Antibody recognition of Allochromatium TonB

The target is the energy transducer TonB from Allochromatium.

Target sequence: MTALQRAIARHQHYPAGARRHGQTGVATLAFVIESDGRLSQIRLAQSSGHASLDQAALQALARLGRFDPIPKSIGRSRWSLRIPIRFDLK

Starting antibody Fv, with heavy and light chains each numbered sequentially: VH: EVQLVESGGGLVQPDGSLRLSCAVSGYSAIPGYDWNWIRQAPGKGLEWVASVNPLGFKTYNPSVKGRITISRDDSKNTFYLQMNSLRAEDTAVYYCARADYDGTYIYLDVWGQGTLVTVSS VL: DIQLTQSPSSLSASVGDRVTITCRASQSISPNEGKDRNWYQQKPGKAPKLLIYAASKLQSGVPSRFSGSGSGTDFTLTISSLQPEDFATYYCQQVYGLPSTFGQGTKVEIK

This is the structural model for those sequences.
């Protein structure tokens, strides 16, 4: 699991209603990391199949708001990413 | 100039396996781009198969449902498509393609020449 | 999945004609921006070539007779004055959702 995935997971909250109804899935988010590390243009690229999980994923990225500056090896001033956010029940 | 060259295509029996390679040459930074496989069945249109980004996140077309794995090896400037449990409908020319971005808007700006995979019936 | 339907599936036109190819998405693609769509040209035996990205931006080296437009579910590729080298099959693509999908293609034949 990448440092970015761990950072997102720290801000991820499983909706109580989704948990009660056994809803699981993977929401894929699209966003940009700006040169200073700020996250922008956050949107849903693929639904998890459940609106509450999709909103929870969007909120996790919004709460994170910022990550590390773009590594120089990426070679870009803005970096576009698509990242899966998994919701599993144990 | 960035060039993509696919290899590893050929004739394979049903339920067989095949590994495709895409060698990247030129002076583009592999870590900064997403890399894709697109396929085209004979006489048919284009189908997106898989993508991998610089952090190693992978996305797949549901149509390849656990049978196909994309990977990258930055040390070799190469990325791969591992194909298992092959079926007749997997017969196609397989292209590798580089994705660039304008904001969140992704596009495939460089394509390889394609490699033919034929799954015998 | 977002399905794309191109219209027409094939056409025949004379050199100099204005040609319009329509691509309709099964659901609206980002109504605020509409830029998650691309167009590709493919000649027989060759790999596809990017023509238009972000709905309307012309890729480097592509002649200005090609243009793209549209919003919501519908977007178009226009060739303002068809040339002999434009004989090819054209594909639209959406990159808003996953899986990314292509239209079924439009074959353009020169009369």
């Amino acid at each position: 699991m990448t440092a970015l995935q761990r950072a997102i997971a720290r801000h991820q909250h499983y909706p109580a209603g989704a948990r009660r109804h056994g809803q699981t899935g993977v929401a894929t988010l699209a966003f940009v990391i700006e040169s200073d590390g700020r996250l922008s243009q956050i949107r849903l690229a693929q639904s998890s199949g459940h609106a509450s999980l999709d909103q929870a994923a969007l909120q996790a990225l919004a709460r994170l708001g910022r990550f590390d500056p773009i590594p120089k090896s990426i070679g870009r001033s803005r970096w576009s990413l698509r990242i899966p956010i998994r919701f599993d029940l144990k | 100039e960035v060039q993509l060259v696919e290899s590893g295509g050929g004739l394979v029996q049903p339920d067989g396996s095949l590994r495709l390679s895409c060698a990247v040459s030129g002076y583009s930074a592999i870590p900064g781009y997403d890399w894709n496989w697109i396929r085209q069945a004979p006489g048919k249109g284009l189908e997106w198969v898989a993508s991998v980004n610089p952090l190693g996140f992978k996305t797949y077309n549901p149509s390849v449902k656990g049978r196909i794995t994309i990977s990258r090896d930055d040390s070799k400037n190469t990325f791969y498509l591992q194909m298992n449990s092959l079926r007749a409908e997997d017969t196609a020319v397989y292209y590798c393609a580089r994705a660039d971005y304008d904001g969140t808007y992704i596009y495939l700006d460089v394509w390889g020449q394609g490699t033919l995979v034929t799954v015998s019936s | 999945d977002i399905q794309l339907t191109q219209s027409p599936s094939s056409l025949s036109a004379s050199v100099g004609d204005r040609v319009t190819i329509t691509c309709r998405a099964s659901q609206s693609i980002s109504p605020n921006e509409g830029k998650d769509r691309n167009w590709y040209q493919q000649k027989p035996g060759k790999a596809p070539k990017l023509l238009i990205y972000a709905a309307s931006k012309l890729q480097s080296g592509v002649p200005s007779r090609f243009s793209g437009s549209g919003s919501g579910t519908d977007f178009t590729l226009t060739i303002s004055s068809l040339q002999p080298e434009d004989f090819a099959t054209y594909y639209c693509q959406q990159v808003y959702g996953l899986p990314s999908t292509f239209g079924q293609g439009t074959k353009v034949e020169i009369k």

All structures and binding effects described here come from computation, and none has been measured.

The first mutant carries heavy D100→N, and its predicted binding to the target drops. The aspartate, in CDR-H3, forms a salt bridge with target R76. Asparagine has nearly the same shape and still hydrogen bonds to that arginine, so the missing negative charge is the likely cost. The starting antibody remains the working design.

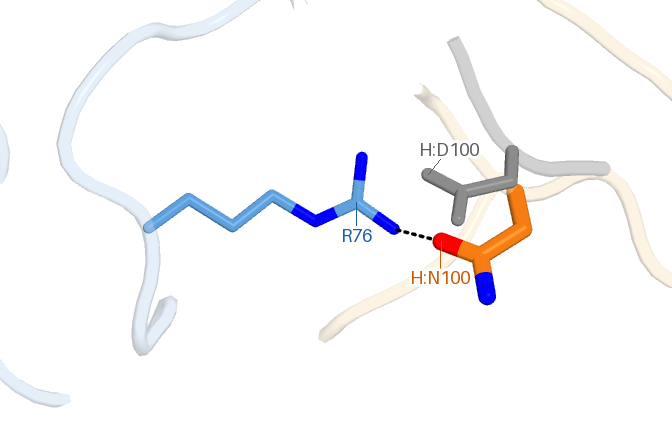
Heavy D100→N beside target R76, with the old side chain in gray, the new one in orange and the target in blue. The close-ups each come from a single predicted structure, whose polar contacts are dashed; some don't hold up in repeat predictions, and the text doesn't count them.

Heavy Y101→R renders the binder far less sticky toward the target in the model. The tyrosine, also in CDR-H3, lies against target S80, whereas the arginine makes a backbone hydrogen bond to target R76. Elsewhere, heavy T104 leaves target F31 and heavy F57 reaches target M1. Trading ring packing for a positive charge near a target arginine is probably a poor exchange, and the tyrosine stays.

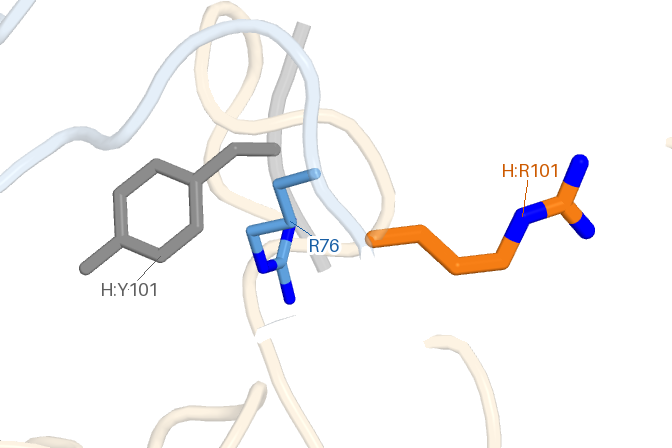
Heavy Y101→R near target R76, with the old binder superposed on the new pose.

The heavy F57→D mutant's predicted affinity decreases sharply. The phenylalanine, in CDR-H2, rests on target Q5, I83 and P84. The mutant cannot be placed on the target with confidence, so its contacts are unknown, but a small, charged side chain would be expected to suit this largely nonpolar patch badly. The edit is dropped.

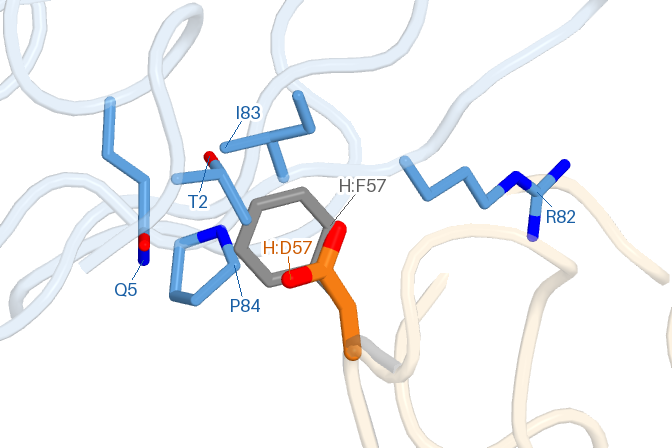
Heavy F57→D, with the mutant superposed on the earlier pose, among target T2, Q5, R82, I83 and P84.

Heavy A29→P makes the antibody a more potent binder, by prediction. The alanine, in CDR-H1, has no consistent partner, and the proline only grazes target I74. The larger changes lie elsewhere: heavy P31 gains packing against target I74 and a backbone hydrogen bond to target W79, and heavy N53 meets target L81. Light Y96 loses its hold on target R43, and light L98 its backbone bond to target A45. Proline restricts the backbone and may set the loop in a useful shape. The edit enters the working design.

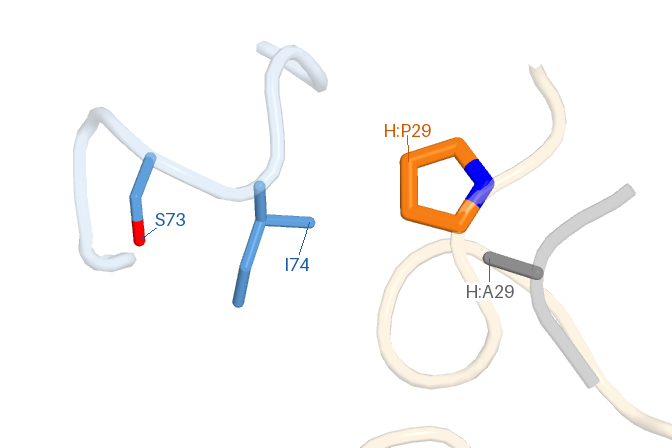
Heavy A29→P beside target S73 and I74.

Given heavy D100→S, computed binding drops steeply. The salt bridge to target R76 disappears, and serine finds no lasting contact in its place. Heavy Y101 also loses its hydrogen bond to that arginine, heavy P31 its bond to target W79, and heavy N53 its contact with target L81. Together with the asparagine result, this suggests that both charge and reach matter here. The aspartate is retained.

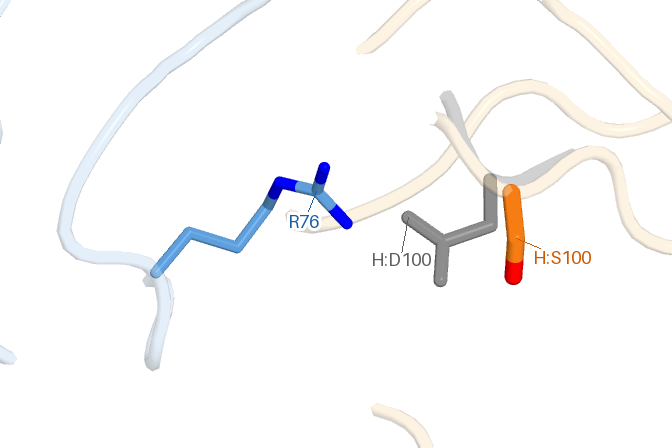
Heavy D100→S beside target R76.

Heavy P31→D and heavy G103→A together leave the modelled binder much less sticky. At heavy position 31, aspartate only brushes target I74 and lacks the backbone bond to target W79. At heavy position 103, alanine preserves the backbone bond to target S80. CDR-H2 loses packing against target L4 and L81, although the light chain gains contacts with target T28 and R43. A charge beside the nonpolar target I74 is a plausible liability, but the two effects cannot be separated. Neither edit is kept.

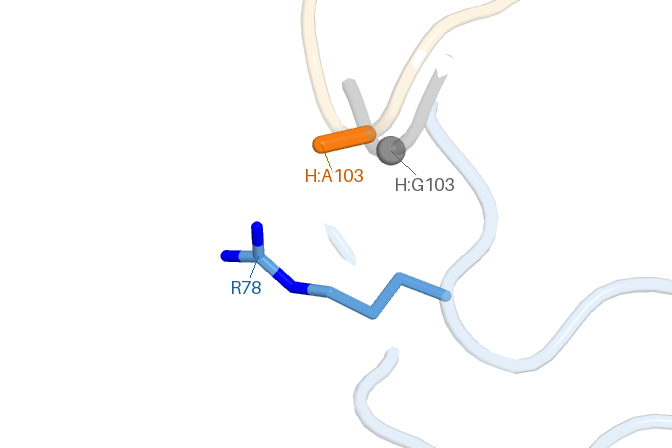
Heavy G103→A near target R78, with the old binder superposed on the new pose.

For the heavy T104→F mutant, predicted affinity decreases greatly. In the working design this CDR-H3 threonine sits against target A30 and F31 and hydrogen bonds to target R43 and R82. Phenylalanine, larger and without a hydroxyl, lies instead against target V32 and Q41. Heavy P31 loses target I74 and W79, and heavy L55 loses target L4. The light chain recovers bonds to target R43 and A45, apparently too little to compensate, and the threonine stays.

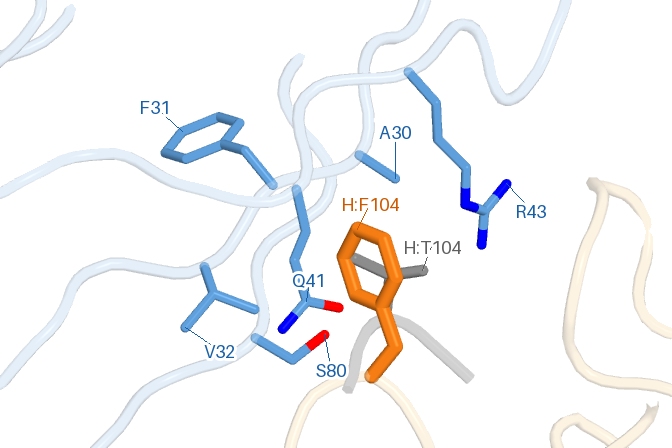
Heavy T104→F among target A30, F31, V32, Q41, R43 and S80.

Heavy F57→L renders the binder more potent in its predicted binding. The phenylalanine touches target T2, Q5 and I83, while the leucine touches only the first of these, and light Y96 loses contacts with target A45 and Q46. The contacts therefore do not explain the gain. Leucine, still hydrophobic but smaller, joins heavy P29 in the working design.

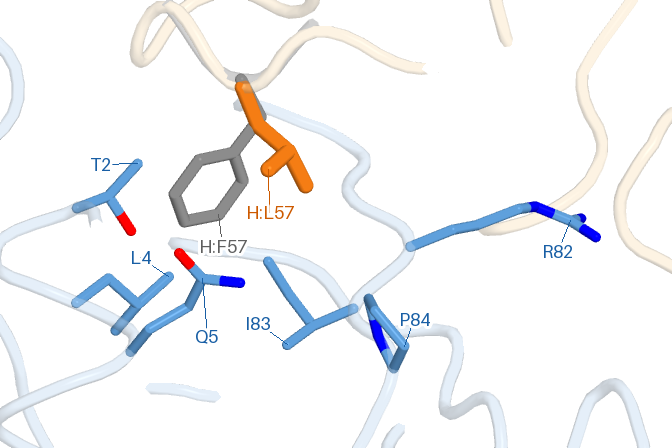
Heavy F57→L among target T2, L4, Q5, R82, I83 and P84.

With heavy P31→G and heavy N53→Q, predicted binding rises. Glycine gives up most of the proline's contact with target I74, and the backbone bond to target W79 passes to heavy G32, which releases target R76. In CDR-H2, the asparagine's contact with target L81 gives way to a glutamine that lies along target R82 and hydrogen bonds to its backbone. Heavy L57 gains target Q5 and L81, while heavy G103 loses target S80 and heavy T104 loses target A30. A more flexible loop and a longer amide may both help, though neither is tested alone. Both are carried forward.

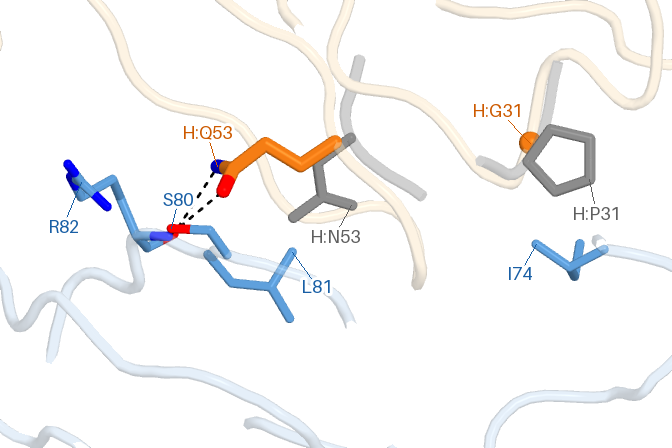
Heavy P31→G and heavy N53→Q with target I74, S80, L81 and R82.

In the model, light Y96→F leaves the binder about as sticky as before. Either residue at this CDR-L3 position lies against target R43 and makes a backbone hydrogen bond to it. The tyrosine's hydroxyl thus appears dispensable. The working design is unchanged.

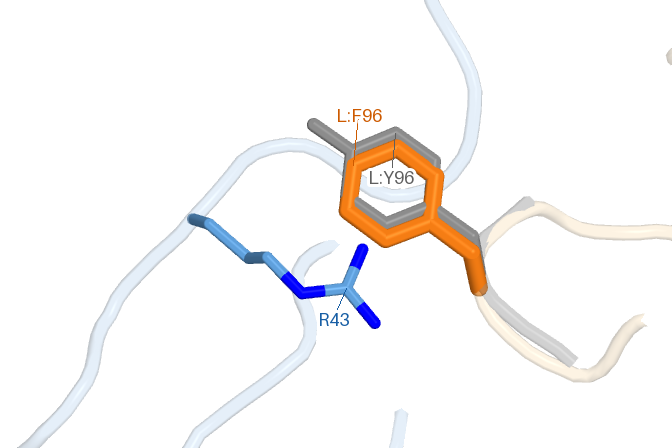
Light Y96→F beside target R43.

The heavy L57→F mutant, which restores the original residue, has a decreased computed affinity. Leucine contacts target Q5, L81 and I83, and the ring exchanges target L81 for target L4. CDR-H3 gains contacts with target S80 and R82, but heavy L55 loses target F67 and heavy T104 loses target V32. Leucine is now preferred in two backgrounds, perhaps because its branched side chain is easier to accommodate, and it stays.

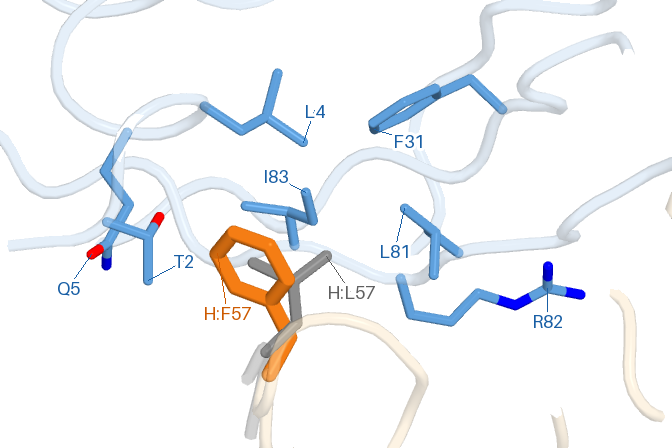
Heavy L57→F among target T2, L4, Q5, F31, L81, R82 and I83.

Heavy L55→F is predicted to make the antibody less potent at binding. This CDR-H2 leucine occupies a hydrophobic patch formed by target L4, F67 and W79. Phenylalanine keeps the two aromatic partners and adds target I33 and L81, but loses target L4. Touching more residues brings no benefit here, which suggests that shape matters more than bulk. The edit is set aside.

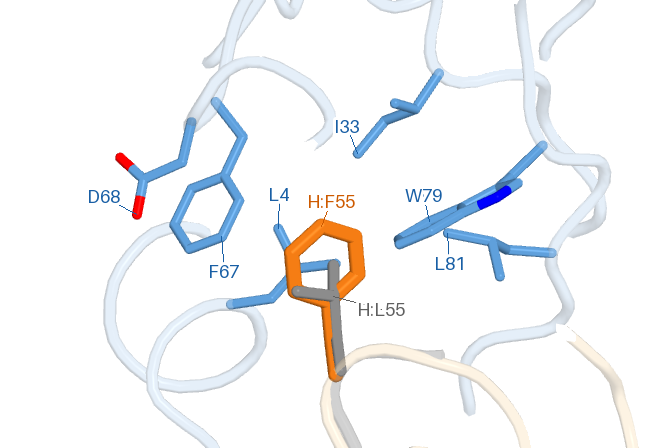
Heavy L55→F among target L4, I33, F67, D68, W79 and L81.

When heavy T104→F is made again, now in the current working design, predicted binding stays about level. Here the threonine only leans on target V32 and Q41. Phenylalanine keeps target V32, reaches target R78 and makes a backbone bond to target S80, while heavy I106 gains target S80 and heavy L57 loses target Q5. The edit probably costs less than before because the threonine no longer has its earlier hydrogen bonds to lose. With no clear gain, it is not adopted.

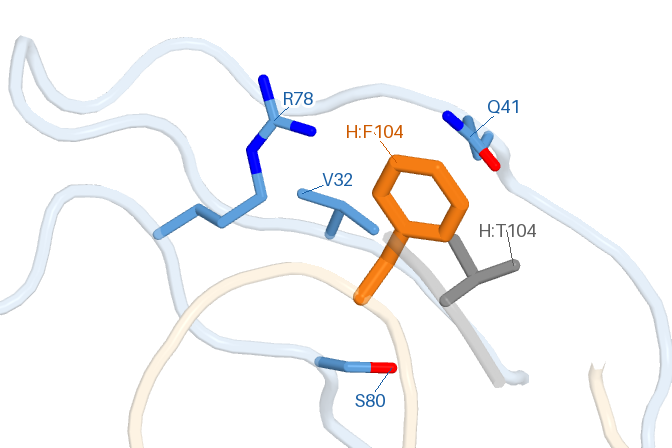
Heavy T104→F among target V32, Q41, R78 and S80.

Heavy L57→G renders the modelled binder far less sticky. Without a side chain, the position loses target Q5, L81 and I83 and scarcely reaches target T2. Heavy Q53 picks up target L81 and heavy G103 bonds to target S80, but heavy T59 leaves target R82 and heavy T104 leaves target V32. Like the aspartate earlier, glycine points to a need for nonpolar bulk here. The leucine is kept.

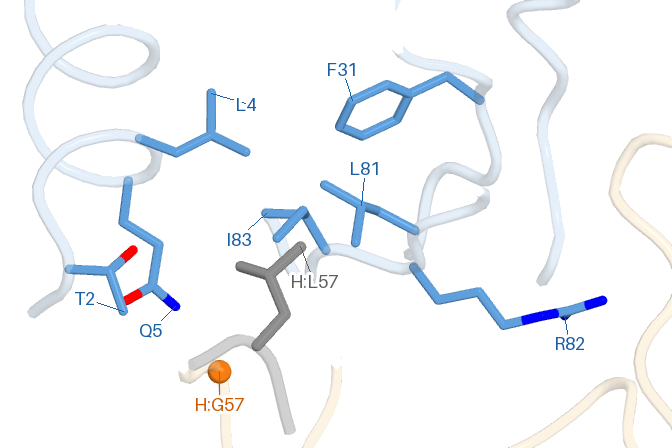
Heavy L57→G among target T2, L4, Q5, F31, L81, R82 and I83.

The light Y96→R mutant's predicted affinity is roughly maintained. Arginine preserves both the packing and the backbone hydrogen bond with target R43, despite bringing two positive charges close together. Since tyrosine, phenylalanine and arginine fare alike, these shared contacts seem to matter more than the identity of the side chain. The working design keeps its tyrosine.

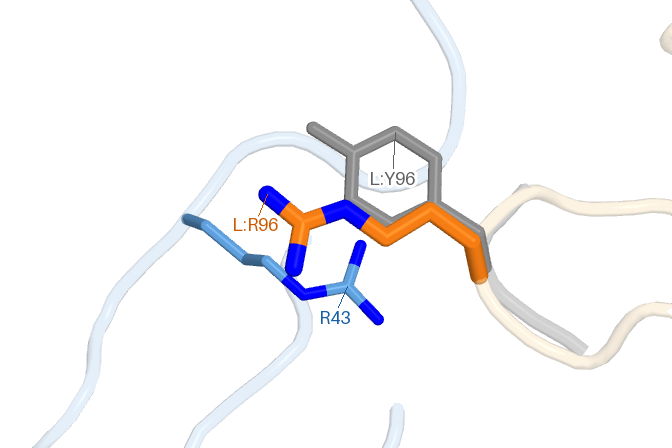
Light Y96→R beside target R43.

Heavy L55→F combined with light Y96→Q gives a less potent binder in the calculation. The phenylalanine again gains target I33 and loses target L4, and the glutamine engages target Q46 in place of target R43. Among other shifts, heavy G32 moves its backbone bond from target W79 to target R76, heavy Q53 loses packing against target R82, and heavy L57 leaves target L81. The heavy edit is unfavorable alone and could account for the decline, leaving the glutamine's share uncertain. Neither is adopted.

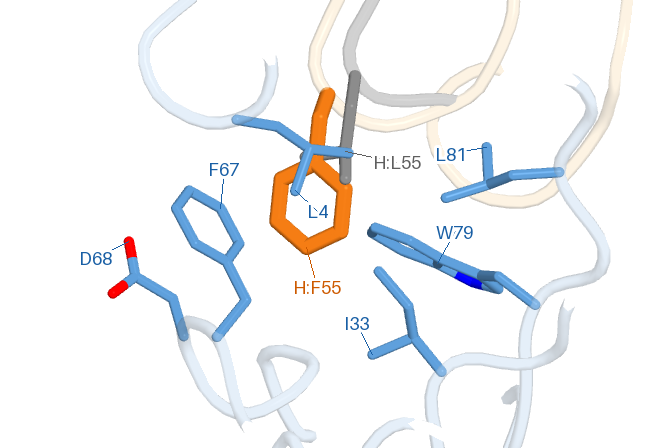
Heavy L55→F in the double mutant, among target L4, I33, F67, D68, W79 and L81.

Given heavy G32→H and heavy L55→I, predicted binding drops. Histidine lies against target I74 but lacks the glycine's backbone bond to target W79. Isoleucine retains target L4 and W79 but misses target F67, and heavy I106 gains target S80. Either a changed loop backbone or the different branching of isoleucine could be responsible, and both edits are discarded.

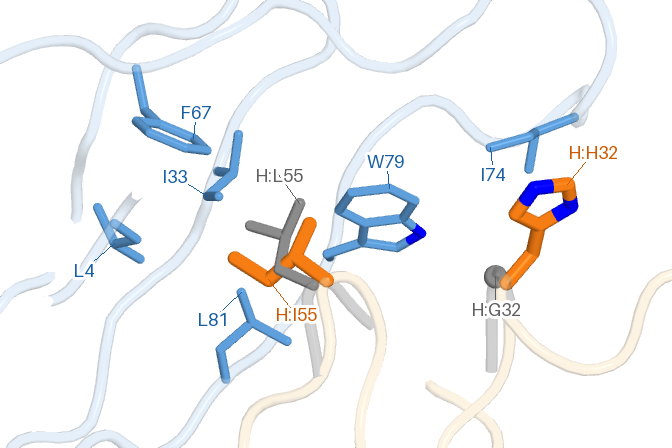
Heavy G32→H and heavy L55→I with target L4, I33, F67, I74, W79 and L81.

The best design overall carries heavy A29→P, P31→G, N53→Q and F57→L. It is predicted to bind far better than the starting antibody, and its interface is modelled with confidence.

Final sequence: VH: EVQLVESGGGLVQPDGSLRLSCAVSGYSPIGGYDWNWIRQAPGKGLEWVASVQPLGLKTYNPSVKGRITISRDDSKNTFYLQMNSLRAEDTAVYYCARADYDGTYIYLDVWGQGTLVTVSS VL: DIQLTQSPSSLSASVGDRVTITCRASQSISPNEGKDRNWYQQKPGKAPKLLIYAASKLQSGVPSRFSGSGSGTDFTLTISSLQPEDFATYYCQQVYGLPSTFGQGTKVEIK

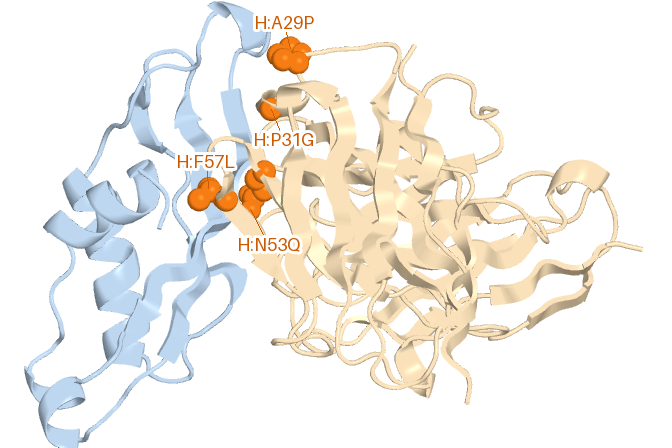
The whole final complex, with the target in pale blue, the binder in pale orange and the side chains that differ from the start as orange spheres.

The predictions favor a binder that follows the target strand from R78 to I83, covers the hydrophobic surface beside it and answers the charge of target R76. In CDR-H3, this means aspartate at heavy 100 for the salt bridge and tyrosine at heavy 101, which in the final model packs against target R76, W79 and S80 and hydrogen bonds to the strand's backbone. In CDR-H2, it means medium-sized aliphatic side chains, with leucine preferred at heavy 55 and 57, alongside heavy P54 on target W79 and L81. Proline is favored at heavy 29, and heavy G31 and Q53 are favored as a pair, with heavy G32 bonding to target W79. Light V95, Y96 and L98 add backbone hydrogen bonds to target R82, R43, A45 and Q46.

The predictions leave room for variation at light 96, and for a ring at heavy 104 only in the background where threonine lacks its hydrogen bonds. They weigh against neutralizing heavy 100, placing arginine at heavy 101, enlarging either CDR-H2 leucine to phenylalanine, and leaving heavy 57 acidic or without a side chain.